Designing a small helical binder for a probable deoxycytidylate deaminase

The site on this Diabrotica protein, a probable deoxycytidylate deaminase, poses a problem of mixed chemistry. A binder must cover hydrophobic side chains on helices and strands while accommodating the charged groups and exposed backbone beside them. All structures and binding effects described here, however plausible, are computed rather than measured.

Target sequence: MAGRRDYLTTEAFFMEIAKLAAQRSKDPVTQVGACIVKDNKHVVGIGYNHMPNDSDEFSWENTEGNKHDNKHIYVIHAEKCAILNKTADINGCTIYVTLFPCNECAKDVIEAGIKEVVYLSDKYAKKQSTIQAKKMFDKVGVFYREYGLKQEPAVKEESGTKKRKLGRVTQVGTVFFYNKYLKIYRY

Starting binder, with 67 residues and three helices: QEESEEEKFAREWIDLLDEFFEDRGGKMTAEEFREFAKKIDEIAEKFDIDPIELAMAFVNLWLEYNQ

Predicted starting complex, target first:
Amino acid sequence: MAGRRDYLTTEAFFMEIAKLAAQRSKDPVTQVGACIVKDNKHVVGIGYNHMPNDSDEFSWENTEGNKHDNKHIYVIHAEKCAILNKTADINGCTIYVTLFPCNECAKDVIEAGIKEVVYLSDKYAKKQSTIQAKKMFDKVGVFYREYGLKQEPAVKEESGTKKRKLGRVTQVGTVFFYNKYLKIYRY
Amino acid sequence: QEESEEEKFAREWIDLLDEFFEDRGGKMTAEEFREFAKKIDEIAEKFDIDPIELAMAFVNLWLEYNQ
């Protein structure tokens, strides 16, 4: 039997990050995640749909007929969350989303200067808000495409030359490893 | 000498990163990534770190490792 061939490609990794962000959502019905990527090289924003400050003070009730107290009044969408939490300039970036943006989030995406939307699902493609979002993207030249899994050949490698390196690490060396890895995470 | 909380975090974080980069060669399936992400969440909770920020640090390390 051949070695494993289902290793994550870079693009698949970005969508997996968006999916993981969605798992943080407290929405009991629809969990949405977003991941903003600069130059296909850096993740510069991650978001999920949540109440303001992730507060438990807001009801998640999707009350049909209660126009004054339902989740849609309060919720911050994953796209807006990712944009608000950006760690770098996002002009020209790509956003990976688990669900196609609504018309309100499409405005946020456009105004942020994002140039490409990669979506996992357009489950609500027939809703007016989704149709409107696509029309806005078409008018201003934001590209959008459905995420597709591509099966790419994987190189089977046995990496096994190094053991855990903490043995060479003193207190100073621990700070060095810490800086090596954590400097990147603050990017 | 007693290990500070920062040193404990660094040790556990480096151990997890070594498991991924040294032992697995920087490769994993989607299922393995989800399991690995649970370990990231456990470290984040233990040391009171935002799990999204820690996950973002890991992802950017992966991208640097794989160019």

The first design makes the change Ala30His in the binder's second helix, where alanine rests against target Glu16. In terms of predicted binding, this is a step backward from the running best, here the starting binder. No reliable placement on the target emerges, perhaps because an imidazole ring needs more room than a methyl group.

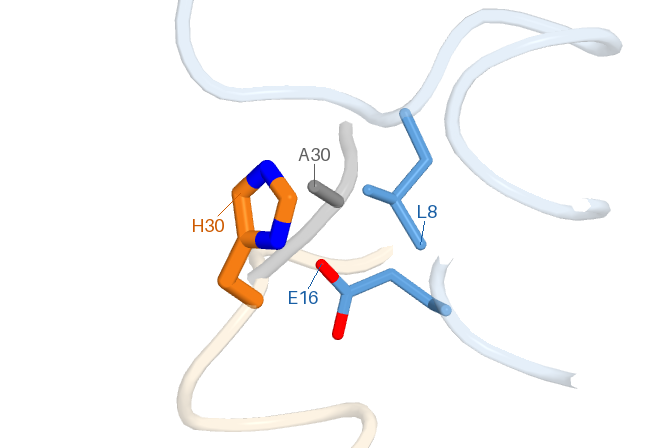
Ala30His near target Leu8 and Glu16, with the old side chain gray, the new one orange and target residues blue. In every panel, a dashed line is a polar contact in that particular model; a bond that most other predictions lack is treated as absent in the text.

Next the binder is altered by Trp13Glu, at a first-helix position with no consistent target contact. Its predicted grip is loosened, and the complex becomes uncertain. Interface contacts do not explain this; the tryptophan may support the binder's own fold.

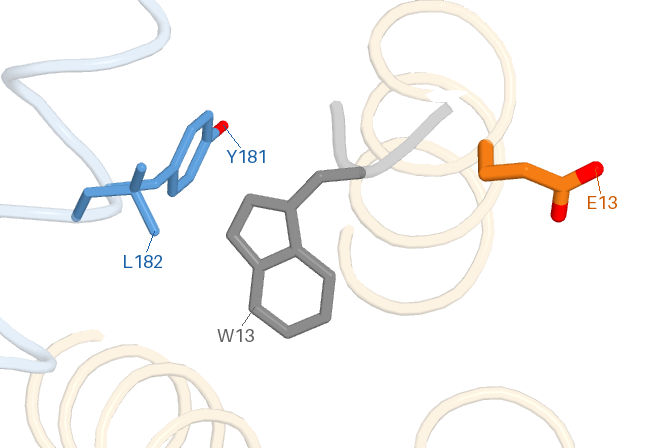
Trp13Glu, overlaid on the earlier pose, near target Tyr181 and Leu182.

Arg34Ile replaces a second-helix arginine that forms a salt bridge with target Glu16 but also lies near the like-charged target Lys19. The computed effect on binding, judged against the running best, is a reduction. The variant has no dependable docking position. Isoleucine cannot pair with glutamate, which suggests that the salt bridge outweighs the nearby repulsion.

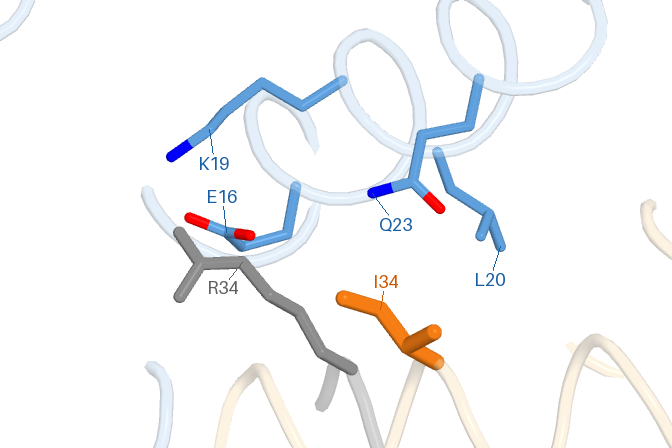
Arg34Ile with target Glu16, Lys19, Leu20 and Gln23.

Leu17Met changes a first-helix residue that makes no lasting contact with the target. It lowers predicted affinity and leaves the binding arrangement unresolved. The contacts offer no explanation, though flexible methionine might brace the binder's helices less well.

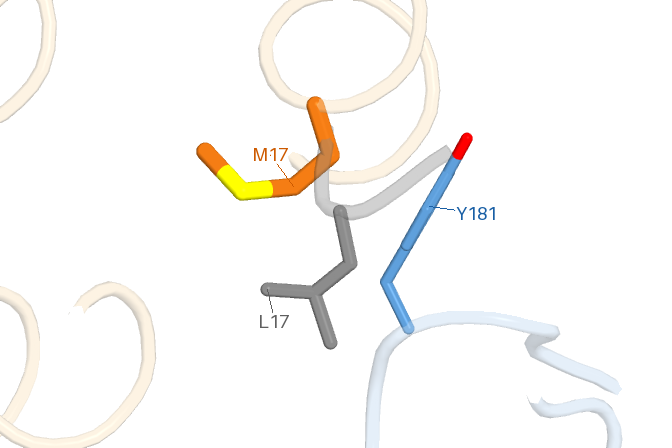
Leu17Met near target Tyr181.

Thr29Met falls in the loop before the second helix, where threonine lies against target Arg4 and Asp6. The calculations indicate that it disfavors complex formation, and no trustworthy pose results. A short, polar side chain may suit this turn and its charged neighbors better than a long, greasy one.

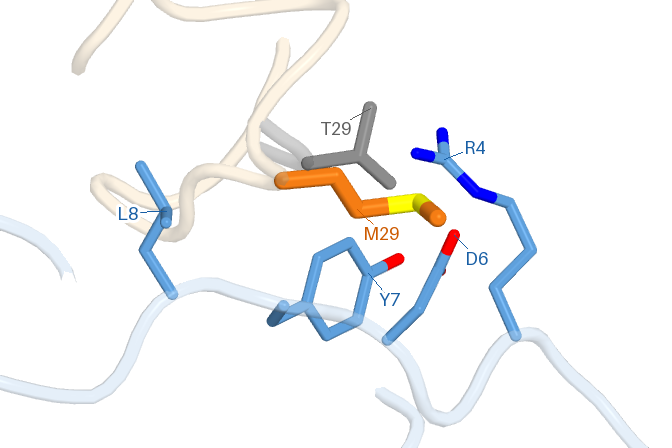
Thr29Met, overlaid on the earlier pose, with target Arg4, Asp6, Tyr7 and Leu8.

Ala10Tyr/Ile14Trp/Ile52Asp alters three sites. In the first helix, Ala10 meets target Tyr178 and Ile14 grazes target Thr174; in the third, Ile52 lies against target Arg24 and Ile46. The predicted result is a setback, with no convincing complex. The larger rings could crowd the interface, or aspartate could be poorly tolerated beside target Ile46, but these effects cannot be separated.

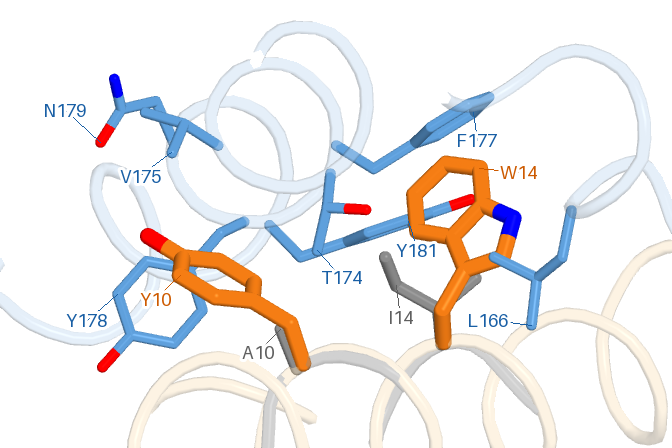
Ala10Tyr and Ile14Trp, overlaid on the earlier pose, near target Thr174, Phe177, Tyr178 and Tyr181.

Glu7Val removes a first-helix charge that only brushes target Thr174. In predicted binding, it is neither a gain nor a loss relative to the running best. Valine finds no steady partner and the binder shifts, separating its Phe9 from target Tyr178 and its Ala30 from target Glu16. The glutamate seems to contribute little, and the change is not kept.

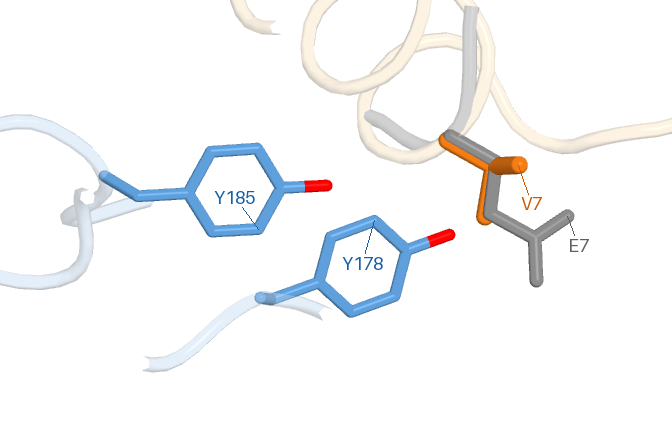
Glu7Val, with the old binder overlaid on the new pose, near target Tyr178 and Tyr185.

The binder is then altered by Leu61Ile, where the third helix touches target Ile184. Its modelled grip stays about as it was. Isoleucine loses that contact, while binder Thr29 gains one with target Tyr7. The leucine appears dispensable, but the starting binder remains the running best.

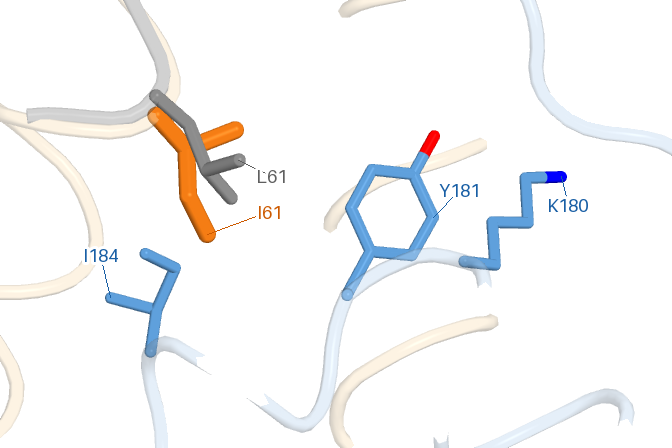
Leu61Ile with target Lys180, Tyr181 and Ile184.

Met28Val/Phe33Leu/Leu61Ala trims three hydrophobic residues. Loop residue Met28 makes a backbone hydrogen bond with target Leu8 and touches target Phe13. Phe33, in the second helix, contacts target Phe13, Glu16, Ile17 and Leu20, and Leu61 contacts target Ile184. The effect on predicted binding is an improvement, and this design becomes the running best.

Val28 keeps the backbone bond, Leu33 retains target Phe13 and Leu20, and Ala61 just reaches target Phe177. The pose shifts, and binder Arg34 now leans on target Leu20. Less bulk may let the binder settle more comfortably, although no single change can take the credit.

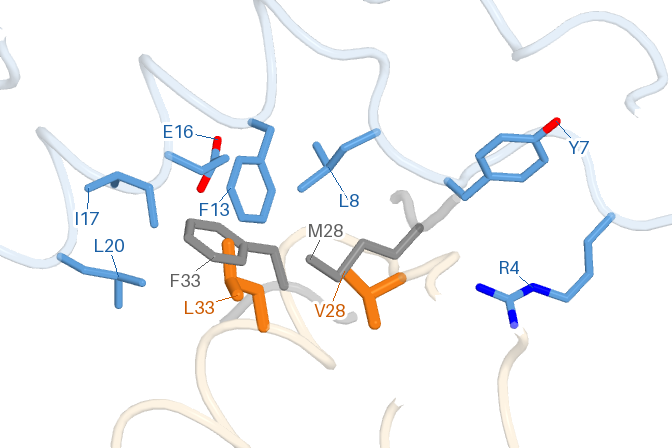
Met28Val and Phe33Leu with target Leu8, Phe13, Glu16, Ile17 and Leu20.

Met56Gln replaces a third-helix methionine that spans target Val43, Val44, Ile46 and Thr87. It lowers predicted affinity and is dropped. Of those partners, glutamine keeps only Ile46, although binder Tyr65 gains contact with target Arg164. Its amide may fit this stretch of strand poorly.

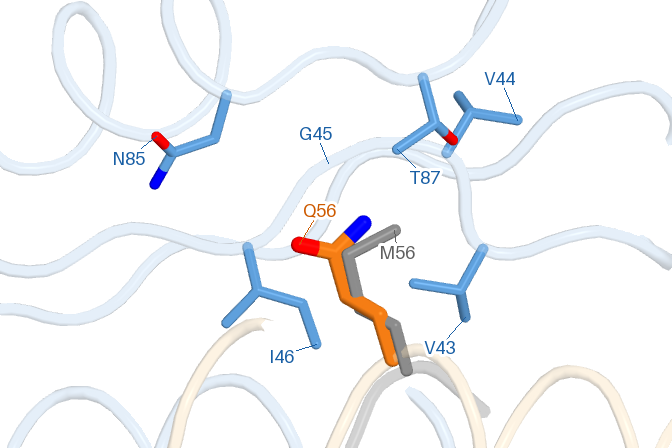
Met56Gln with target Val43, Val44, Gly45, Ile46 and Thr87.

Val59Ala shortens a third-helix side chain facing target Phe13, Ile17 and Val43. The calculations indicate that it strongly favors complex formation, and it joins the running best. Alanine keeps the same partners, while binder Phe58 gains contact with target Phe13, Asn60 with target Val43, and Thr29 with target Tyr7. The likely reason is that branched valine holds the helix off this hydrophobic patch, whereas alanine fits closely and suits a helix better.

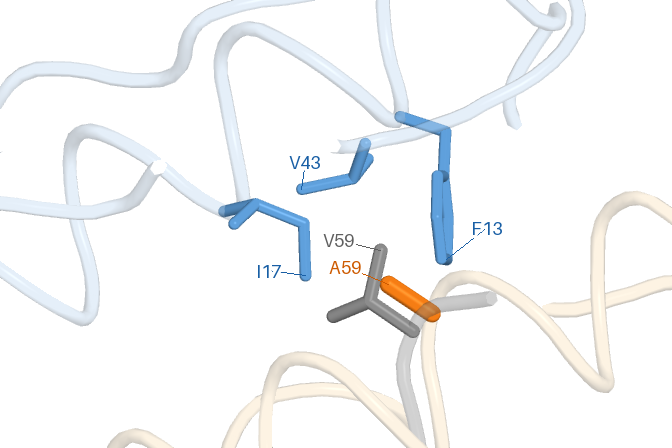
Val59Ala with target Phe13, Ile17 and Val43.

Thr29Lys revisits the loop threonine, now against target Asp6 and Tyr7. The prediction is a setback, so threonine stays. Lysine touches Asp6 without forming a salt bridge and loses Tyr7. Elsewhere, binder Met56 loses target Val43 and Val44, while Glu22 gains target Leu166 and Ala57 gains target Phe176. Since methionine also fares worse here, threonine's compact shape, or its ability to cap the following helix, may be what matters.

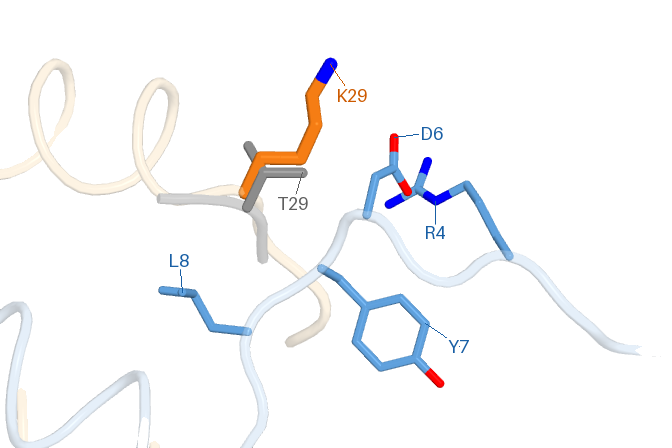
Thr29Lys with target Arg4, Asp6, Tyr7 and Leu8.

Met56Asp puts a charge where methionine now covers target Val43 through Ile46, along with Thr87. In predicted binding, it is neither a gain nor a loss, and it is not carried forward. Aspartate only skims those residues. The contacts do not explain why it is tolerated when glutamine is not, though the glutamine design lacks Ala59. Hydrophobic coverage here is apparently not essential in the running best.

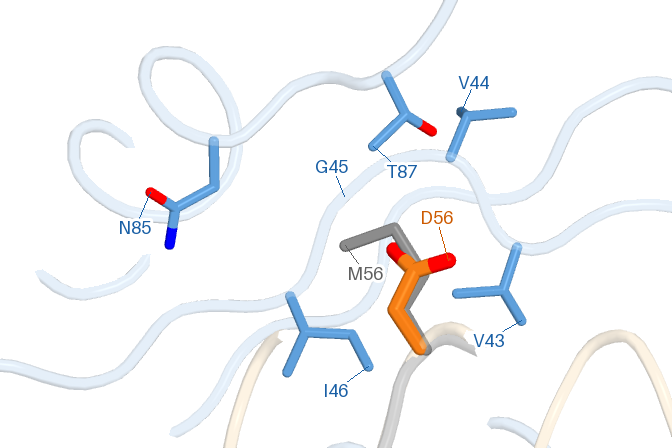
Met56Asp with target Val43, Val44, Gly45, Ile46 and Thr87.

The binder is next altered by Ala55Leu, at a third-helix position that scarcely reaches target Ile46. Its predicted grip is tightened, making this the running best. Leucine contacts target Ile17, Leu20 and Ile46; binder Ile52 also gains target Ala21, while Arg34 leaves target Leu20. The added carbon probably fills a hydrophobic space that alanine leaves open.

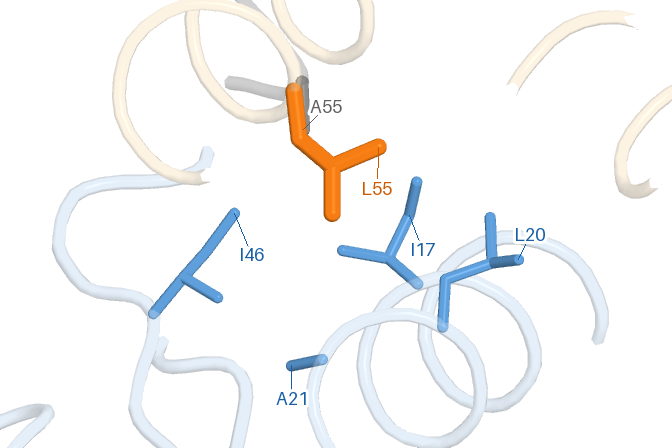
Ala55Leu with target Ile17, Leu20, Ala21 and Ile46.

Ile49Trp enlarges a residue in the loop before the third helix, where isoleucine touches target Tyr181. The computed effect on binding is neutral, so isoleucine stays. Tryptophan reaches target Phe177 as well as Tyr181, but the extra contact brings no clear benefit, perhaps because accommodating the ring has a cost.

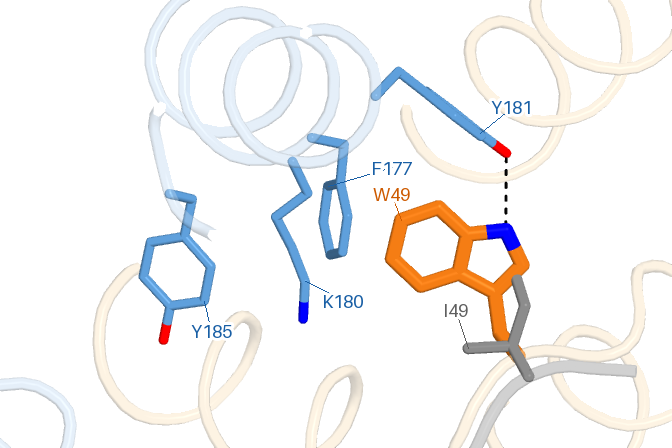
Ile49Trp with target Phe177, Lys180, Tyr181 and Tyr185.

The best design overall carries Met28Val/Phe33Leu/Ala55Leu/Val59Ala/Leu61Ala. It is predicted to bind far better than the starting binder, and its interface is modelled with confidence.

Final binder: QEESEEEKFAREWIDLLDEFFEDRGGKVTAEELREFAKKIDEIAEKFDIDPIELLMAFANAWLEYNQ

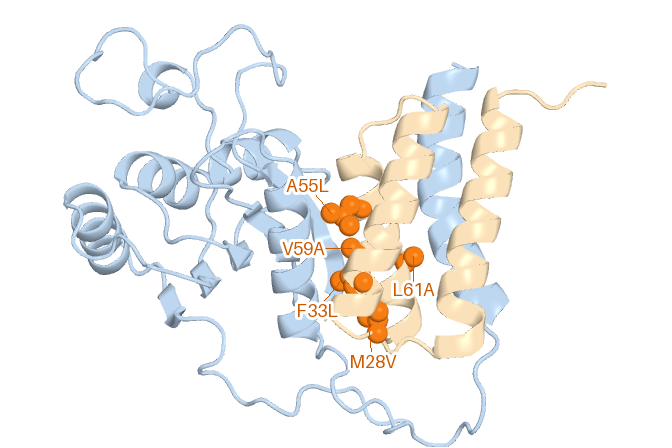
The final complex, with the target pale blue, the binder pale orange and side chains that differ from the start as orange spheres.

The predictions favor hydrophobic side chains sized to the patch formed by target Phe13, Ile17, Leu20, Val43 and Ile46. Binder position 59 does better with alanine, while position 55, a helical turn away, does better with leucine. Smaller residues at 28, 33 and 61 are favored as a set. Binder Trp62 and Leu63 extend the covered surface to target Thr10 and Phe14, though neither is varied here.

Around that patch, the predictions favor keeping binder Arg34 opposite target Glu16, a small Ala30, and Thr29 beside target Asp6 and Tyr7. The modelled interface also retains salt bridges from binder Glu32 to target Arg4 and Asp41 to target Arg24, and hydrogen bonds from Val28 and Asn60 to the backbone of target Leu8 and Val43. The predictions argue against long side chains at binder position 29, histidine at 30, glutamine at 56, and assuming that Trp13 and Leu17 are free to change because they lack target contacts. Added bulk is favored where it appears to fill the central hydrophobic patch, and shows no advantage at the other positions tried.